# Editing a minibinder against an Asgard AsnC-type protein

The target, an HTH AsnC-type domain-containing protein from the Asgard group: MDQKDRLILNALRKDGSLSVAKLAKNTNLPSTTVHNRIKRLKESKIIKNYTINIDKDRVYGNIVGFILIKVKNRDQREIVKELLKHDAVENAAIITGNTDIFIRIRVKSIEDLDTFILDYLRKIEGIQDSTTMISMEYREKN

The starting binder, 87 residues long: GEELNEEFAKKIARFRRFIEEAKRHGSKVSLQLIKQVIQLAKISIAFVKYLIRKSKDPKEKEERKNLLKQFKEVLKELEELYKKLSQ

The two are predicted to dock like this:
């Protein structure tokens, strides 16, 4: 992975719909170079897939929560895998400190937030406790 | 907006029903469940306080102040219930 690969990846991250011709123009590289490098980046799985950036607030809900989870007597990786299956969970991390797992959730309503905490999360085996914070203003880069 | 105020009003009603059931069933109520409901009440208080600060419509702002008052009453009852059952 060199500087030319990084230029191509940065341009694609800003607009994944760019043609090879536009990428070549934007990066000041020959079109054949851009074509071949994208092919290799896909083959090596550095480019995993293409996706879109959407207004998640309008599509999935504007209530964003952050939950710290304490685990007892269960593999944290198994719990993370289970949590990531729920549509409300946007990401998860195994973390250092007093708690074991961090998740960010997004829901459509206050009732959905309560249901996630009081019903879904409570019923997961191995979760000893959880602490929830709600986002007042949430922003993502990109 | 007004839909969010309605959601908070419904949440207050749900929490009041929860308190009534917990008072009826005492020792059968999980302390951990009450702790989580307390946390959700505190989250609602913080959220409603934020919404009051952002309100531009005086009628909407007054409705949110009333919601805040009701959530504080609910939180007090939940904390008293938790204390009583944890003895």
């Amino acid at each position: 992975m060199d500087q030319k690969d990084r230029l191509i990846l940065n341009a694609l991250r800003k607009d994944g719909s760019l043609s090879v011709a536009k990428l070549a123009k934007n990066t000041n590289l020959p079109s054949t170079t851009v074509h071949n490098r994208i092919k290799r980046l896909k083959e090596s799985k550095i480019i995993k897939n293409y996706t879109i950036n959407i207004d998640k607030d309008r599509v999935y809900g504007n209530i964003v929560g952050f939950i710290l989870i304490k685990v007892k007597n269960r593999d944290q990786r198994e719990i993370v895998k289970e949590l990531l299956k729920h549509d409300a969970v946007e990401n998860a991390a195994i973390i250092t400190g007093n708690t074991d797992i961090f998740i960010r959730i997004r829901v459509k309503s206050i009732e959905d937030l309560d249901t996630f905490i009081l019903d879904y999360l409570r019923k997961i085996e191995g979760i000893q406790d959880s602490t929830t914070m709600i986002s007042m203003e949430y922003r993502e880069k990109n | 907006g007004e839909e969010l105020n309605e959601e908070f009003a419904k949440k207050i009603a749900r929490f009041r029903r929860f308190i009534e059931e917990a008072k009826r069933h005492g020792s059968k109520v999980s302390l951990q469940l009450i702790k989580q409901v307390i946390q959700l009440a505190k989250i609602s208080i913080a959220f409603v306080k934020y919404l009051i600060r952002k309100s531009k419509d005086p009628k909407e702002k007054e409705e949110r102040k009333n919601l805040l008052k009701q959530f504080k009453e609910v939180l007090k009852e939940l904390e008293e219930l938790y204390k009583k059952l944890s003895q």

The site combined a helical stretch of the target, from I110 to R122, with a strand carrying D129 to I134 and a loop holding M136 and E137. The binder's first helix lay against the target's I110, E111 and D114, while its second ran along the strand to the loop. All structures and effects here come from computational prediction and may not reflect real binding.

Each round edited the baseline, the best design up to that point. Edits always name binder residues.

## The two contact helices

Round 1 combined E7A, K10R and K23R. E7 had rested on the target's S109 and I110 and hydrogen-bonded to the I110 backbone, while neither lysine had a steady partner. With these edits, the binder was predicted to hold the target about as firmly, and the baseline stayed. A7 still touched I110, R10 formed a salt bridge with target E111, and R23 stayed out of contact. Gains and losses may have cancelled.

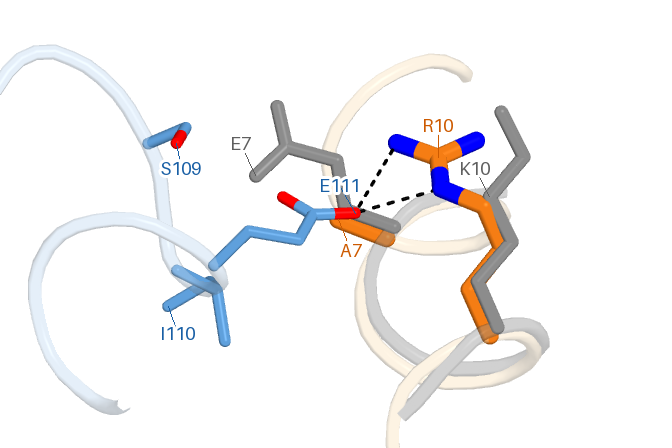
E7A and K10R beside target S109, I110 and E111, with old side chains in gray, new ones in orange and target residues in blue. The close-ups each come from a single predicted structure, whose polar contacts are dashed; the text follows the consensus of the predictions, so the two can differ.

Round 2 made I43M, A46K and F47Y on the second helix. I43 had lain against the target's T132 and I134, A46 had grazed M136, and F47 had met I110, I134 and M136. This form was predicted to grip far less tightly and was dropped. M43 additionally reached L113, K46 still only grazed M136, and Y47 lost I110. Larger or more polar side chains may have fitted this mostly hydrophobic patch poorly, though no single edit could be blamed.

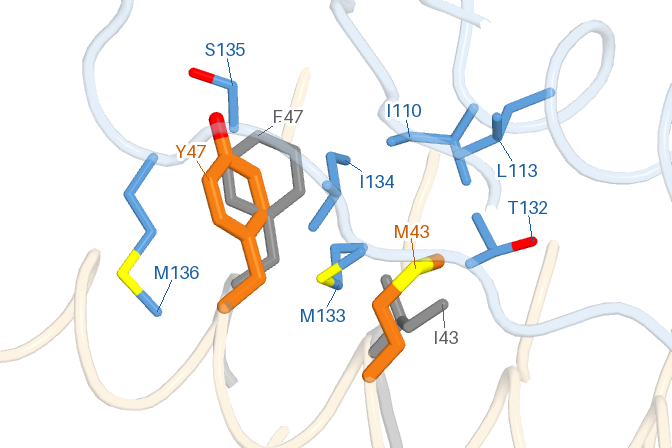
F47Y and I43M near target I110, L113, T132, I134 and M136.

Round 3 tried E7R, K11R and F15S. E7 had contacted the target's S109 and I110, K11 had touched I110 and paired with D114, and F15 had brushed D114. Under this variant, the modelled interaction was strongly disfavoured, so it was set aside. R7 traded its partners for a salt bridge with E111, R11 kept the bridge to D114, and S15 had no steady contact. Losing the I110 backbone bond and an aromatic ring may have outweighed the added charge pairing.

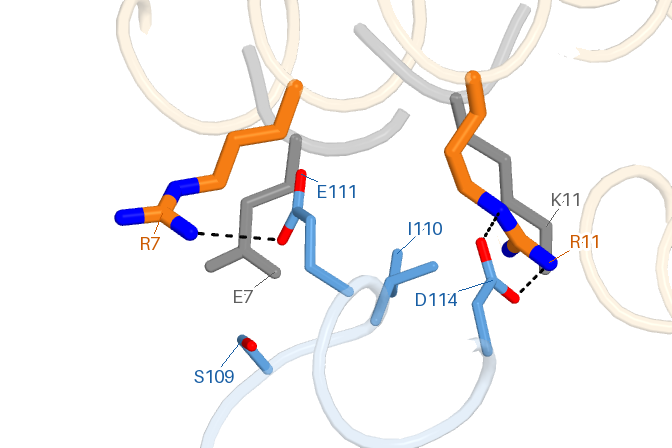
E7R and K11R with target S109, I110, E111 and D114.

Round 4 brought together E7A, F15Y and G26P. E7 had sat on the target's S109 and I110, F15 at the edge of D114, and G26 in a loop without steady target contact. Once these edits were made, the binder was predicted to grip more tightly, and it became the baseline. A7 only skimmed I110, but Y15 leaned on D114 and hydrogen-bonded to it, while the binder's R14 switched its salt bridge from D114 to D119. The tyrosine hydroxyl plausibly helped, and proline may have stiffened the loop, but their effects were not separated.

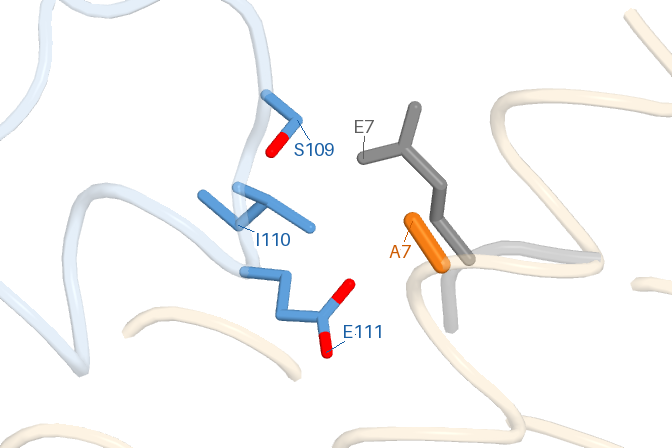
E7A next to target S109, I110 and E111.

## The target's loop and its acidic patch

Round 5 tested Y50L. Y50 had rested on the target's M136 and hydrogen-bonded to E137. With leucine in place, predicted binding was weaker, and tyrosine stayed. L50 still touched M136 but had no hydroxyl to offer E137, which suggests that hydrophobic contact alone was not enough here.

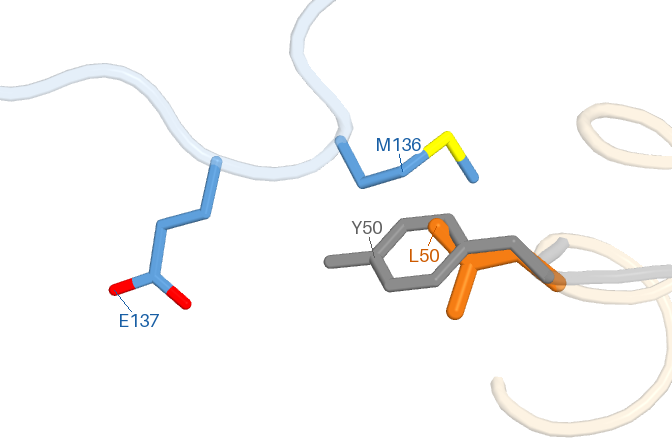
Y50L beside target M136 and E137.

Round 6 made K10R alone. In this baseline, K10 lay against the target's E111 without a salt bridge. Swapping in arginine gave a stronger predicted binder, which became the new baseline. R10 kept the contact and added a salt bridge, probably because its long, forked side chain met the carboxylate more easily. The same edit had brought no net gain in round 1, so its surroundings apparently mattered.

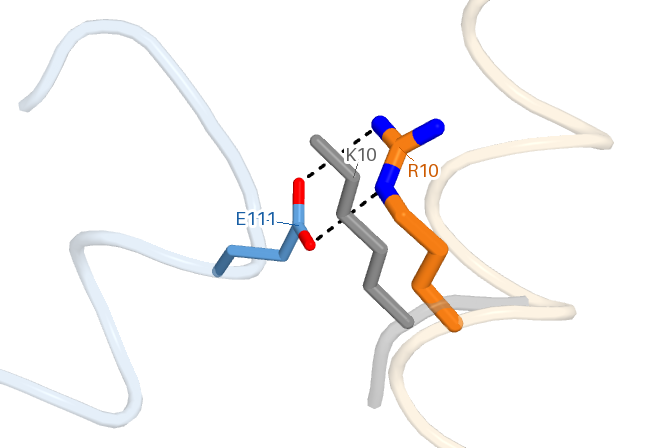
K10R and target E111.

## Around D114 and R122

Round 7 combined K11S, L33D and S44A. K11 had touched the target's I110 and E111 and paired with D114, L33 had leaned on R122, and S44 had no steady partner. With these edits, the modelled hold was about as firm, and none was kept. S11 hydrogen-bonded to D114 and the E111 backbone, D33 formed a salt bridge with R122, and A44 grazed I110. The new polar contacts seem to have roughly replaced what was lost.

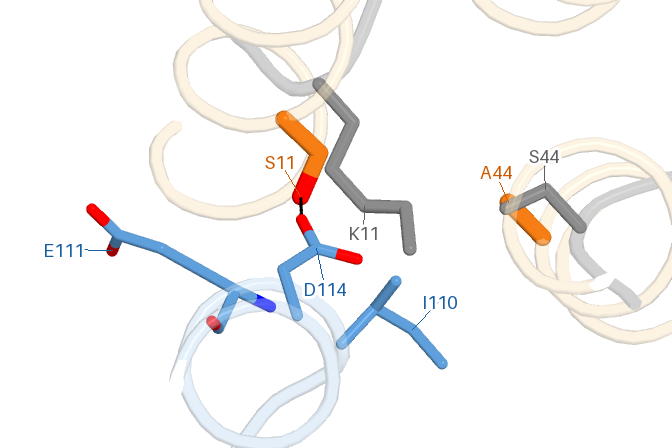
K11S and S44A near target I110, E111 and D114.

Round 8 isolated L33D, replacing the leucine that lay against target R122. This form was expected to grip just as tightly, leaving the baseline unchanged. D33 paired with R122, and the binder's S30 gained a hydrogen bond to it too. The cost of stripping water from charged groups may have offset these bonds.

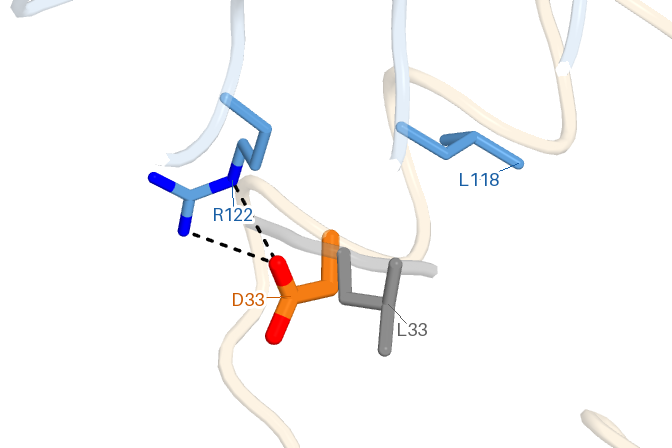
L33D with target L118 and R122.

Round 9 made A7T, Q36D and Y50Q. A7 had touched the target's I110, Q36 had hydrogen-bonded to D129 and S130, and Y50 had met M136 and E137. The predicted interaction was disfavoured, and the variant was dropped. T7 shifted to E111, D36 left the strand to touch I117 and pair with R122, and Q50 kept only M136. Losing the E137 bond echoed round 5, though giving up the strand bonds could also have contributed.

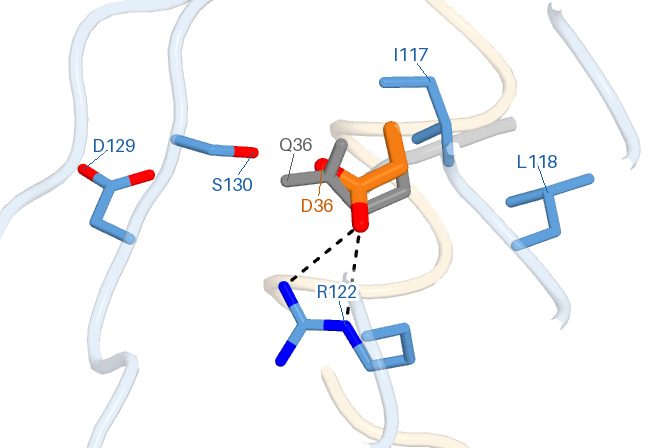
Q36D among target I117, L118, R122, D129 and S130.

Round 10 isolated K11S, removing the lysine that touched target I110 and E111 and bridged to D114. Once it was made, the computed grip was about as tight as the baseline's, and lysine stayed. S11 again hydrogen-bonded to D114 and the E111 backbone, suggesting that a polar side chain could serve here without a charge.

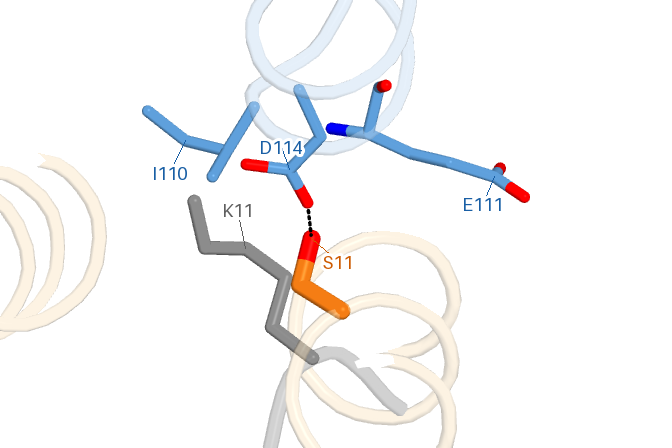
K11S beside target I110, E111 and D114.

Round 11 tried K11L, Y15I and Y50M. K11 and Y15 had both made polar bonds to the target's D114, and Y50 to E137. With these edits in place, predicted binding was far weaker, and they were discarded. The binder could not be placed reliably, so its new contacts were unknown. Each replacement was nonpolar, and leaving both acidic residues without those partners is a plausible cause.

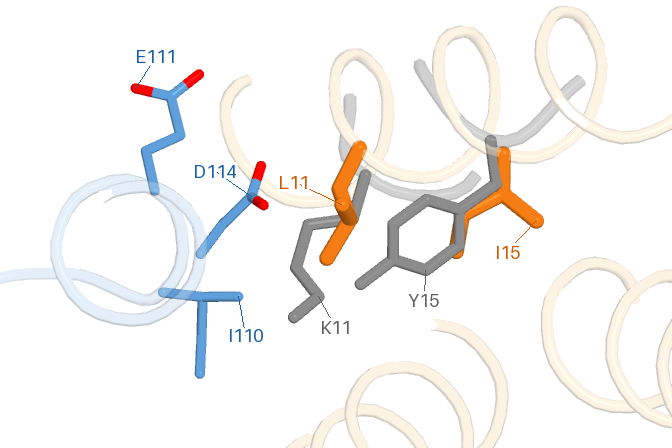
K11L and Y15I with target I110, E111 and D114.

## The face of the target's helix

Round 12 made L40F. L40 had nestled among the target's L113, D114, I117 and L118. Swapping in phenylalanine gave a far weaker predicted binder, so leucine stayed. No trustworthy arrangement of the complex emerged. The rigid ring was probably too bulky for a space that leucine already filled.

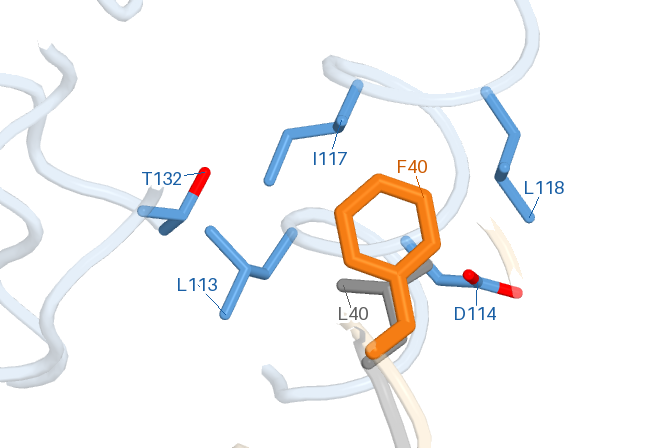
L40F near target L113, D114, I117, L118 and T132.

Round 13 tested R10Y, replacing the arginine that touched and paired with target E111. With tyrosine, the binder was predicted to hold less firmly, and arginine was retained. Y10 still lay against E111 but made no salt bridge. Lysine had not made one either, so the bridge was the likely source of arginine's advantage.

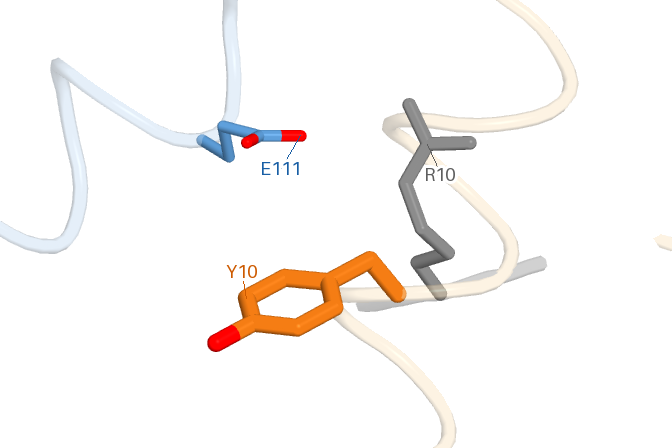
R10Y and target E111.

## Along the strand and beside R122

Round 14 isolated F47Y. F47 was by then touching the target's I63, I110, I134 and M136. The tyrosine form was predicted to grip about as tightly and was not adopted. Y47 kept all those partners, so there appeared to be room for a hydroxyl. That pointed toward I43M or A46K as the trouble in round 2, although the baseline had since changed.

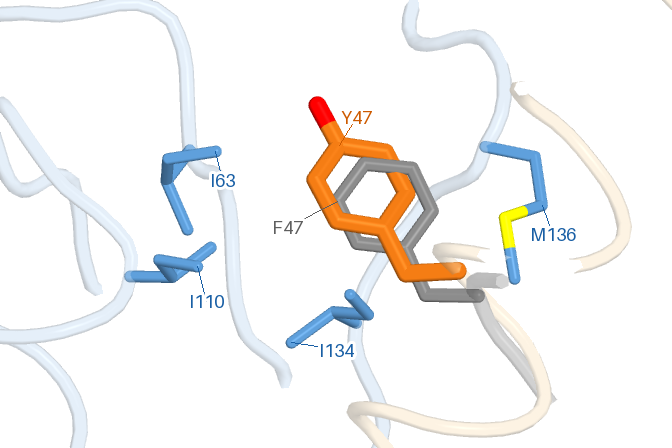
F47Y among target I63, I110, I134 and M136.

Round 15 made Q36Y. Q36 had hydrogen-bonded to the target's D129 and to both the side chain and backbone of S130. Under this variant, the modelled interaction was essentially unaffected, and glutamine stayed. Y36 kept the S130 bonds, lost D129 and settled against I117 and R122, apparently an even trade.

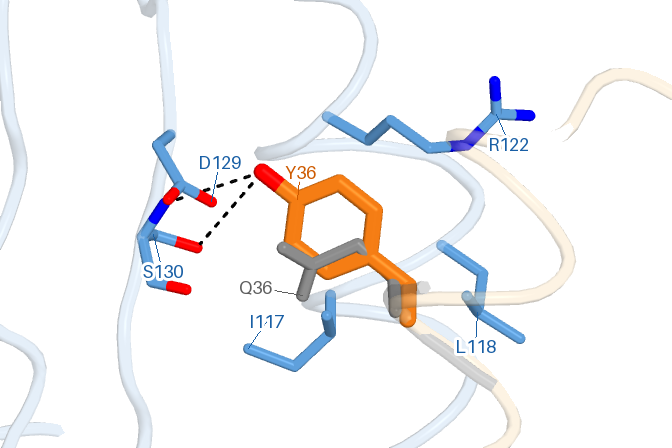
Q36Y with target I117, L118, R122, D129 and S130.

Round 16 tried L33Y, again replacing the leucine against target R122. Once the edit was made, the predicted grip was about the same, and the baseline held. Y33 touched L118 as well as R122. Since leucine, aspartate and tyrosine all fared alike, this position seemed to contribute little selectivity.

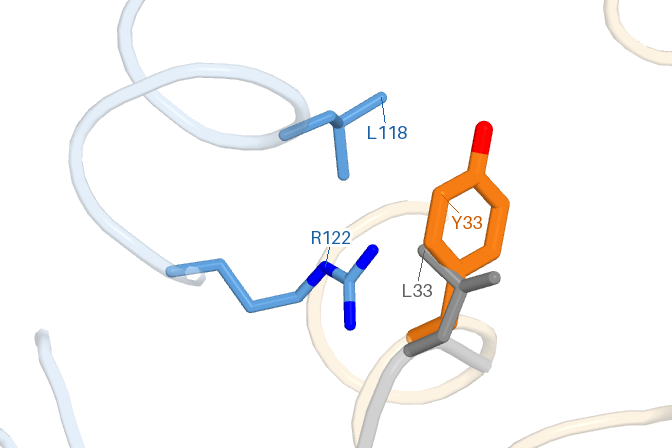
L33Y beside target L118 and R122.

## What this target wants

The best design came from round 6 and carried E7A, K10R, F15Y and G26P. It was predicted to bind far better than the start, with a confidently modelled interface.

Its sequence: GEELNEAFARKIARYRRFIEEAKRHPSKVSLQLIKQVIQLAKISIAFVKYLIRKSKDPKEKEERKNLLKQFKEVLKELEELYKKLSQ

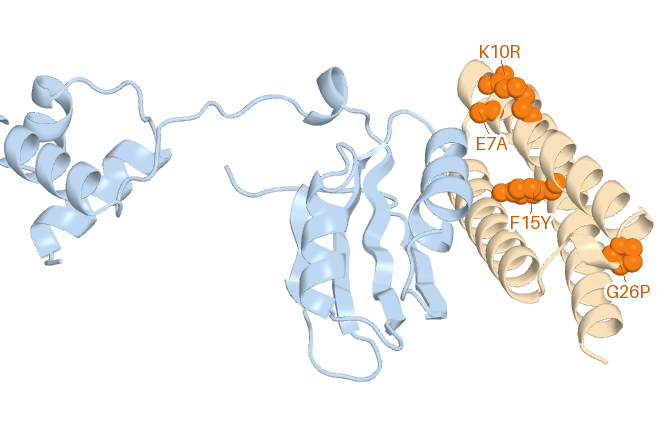
The whole final complex, with the target in pale blue, the binder in pale orange and side chains that differ from the start as orange spheres.

The predictions favor a snug hydrophobic centre: leucine at binder position 40 against the target's helix, I43 on the strand, and phenylalanine or tyrosine at 47. The binder's L4, A7 and F8 covered target I110, and V37 met L118.

Around that centre, they favor polar partners for the target's acidic residues: arginine at binder position 10 for E111, lysine or serine at 11 for D114, and tyrosine at 50 for E137. Y15 also suited D114, though it was never tested alone. Along the strand, the binder's Q32, K35, Q36 and Q39 supplied polar bonds, with tyrosine tolerated at 36. Position 33 accepted varied chemistry.

The predictions argue against a bulky ring at 40, against giving up the bond to E111 or E137, and against making 11, 15 and 50 nonpolar together. Enlarging 43 and 46 also looked risky, and a new salt bridge to target R122 brought no predicted gain.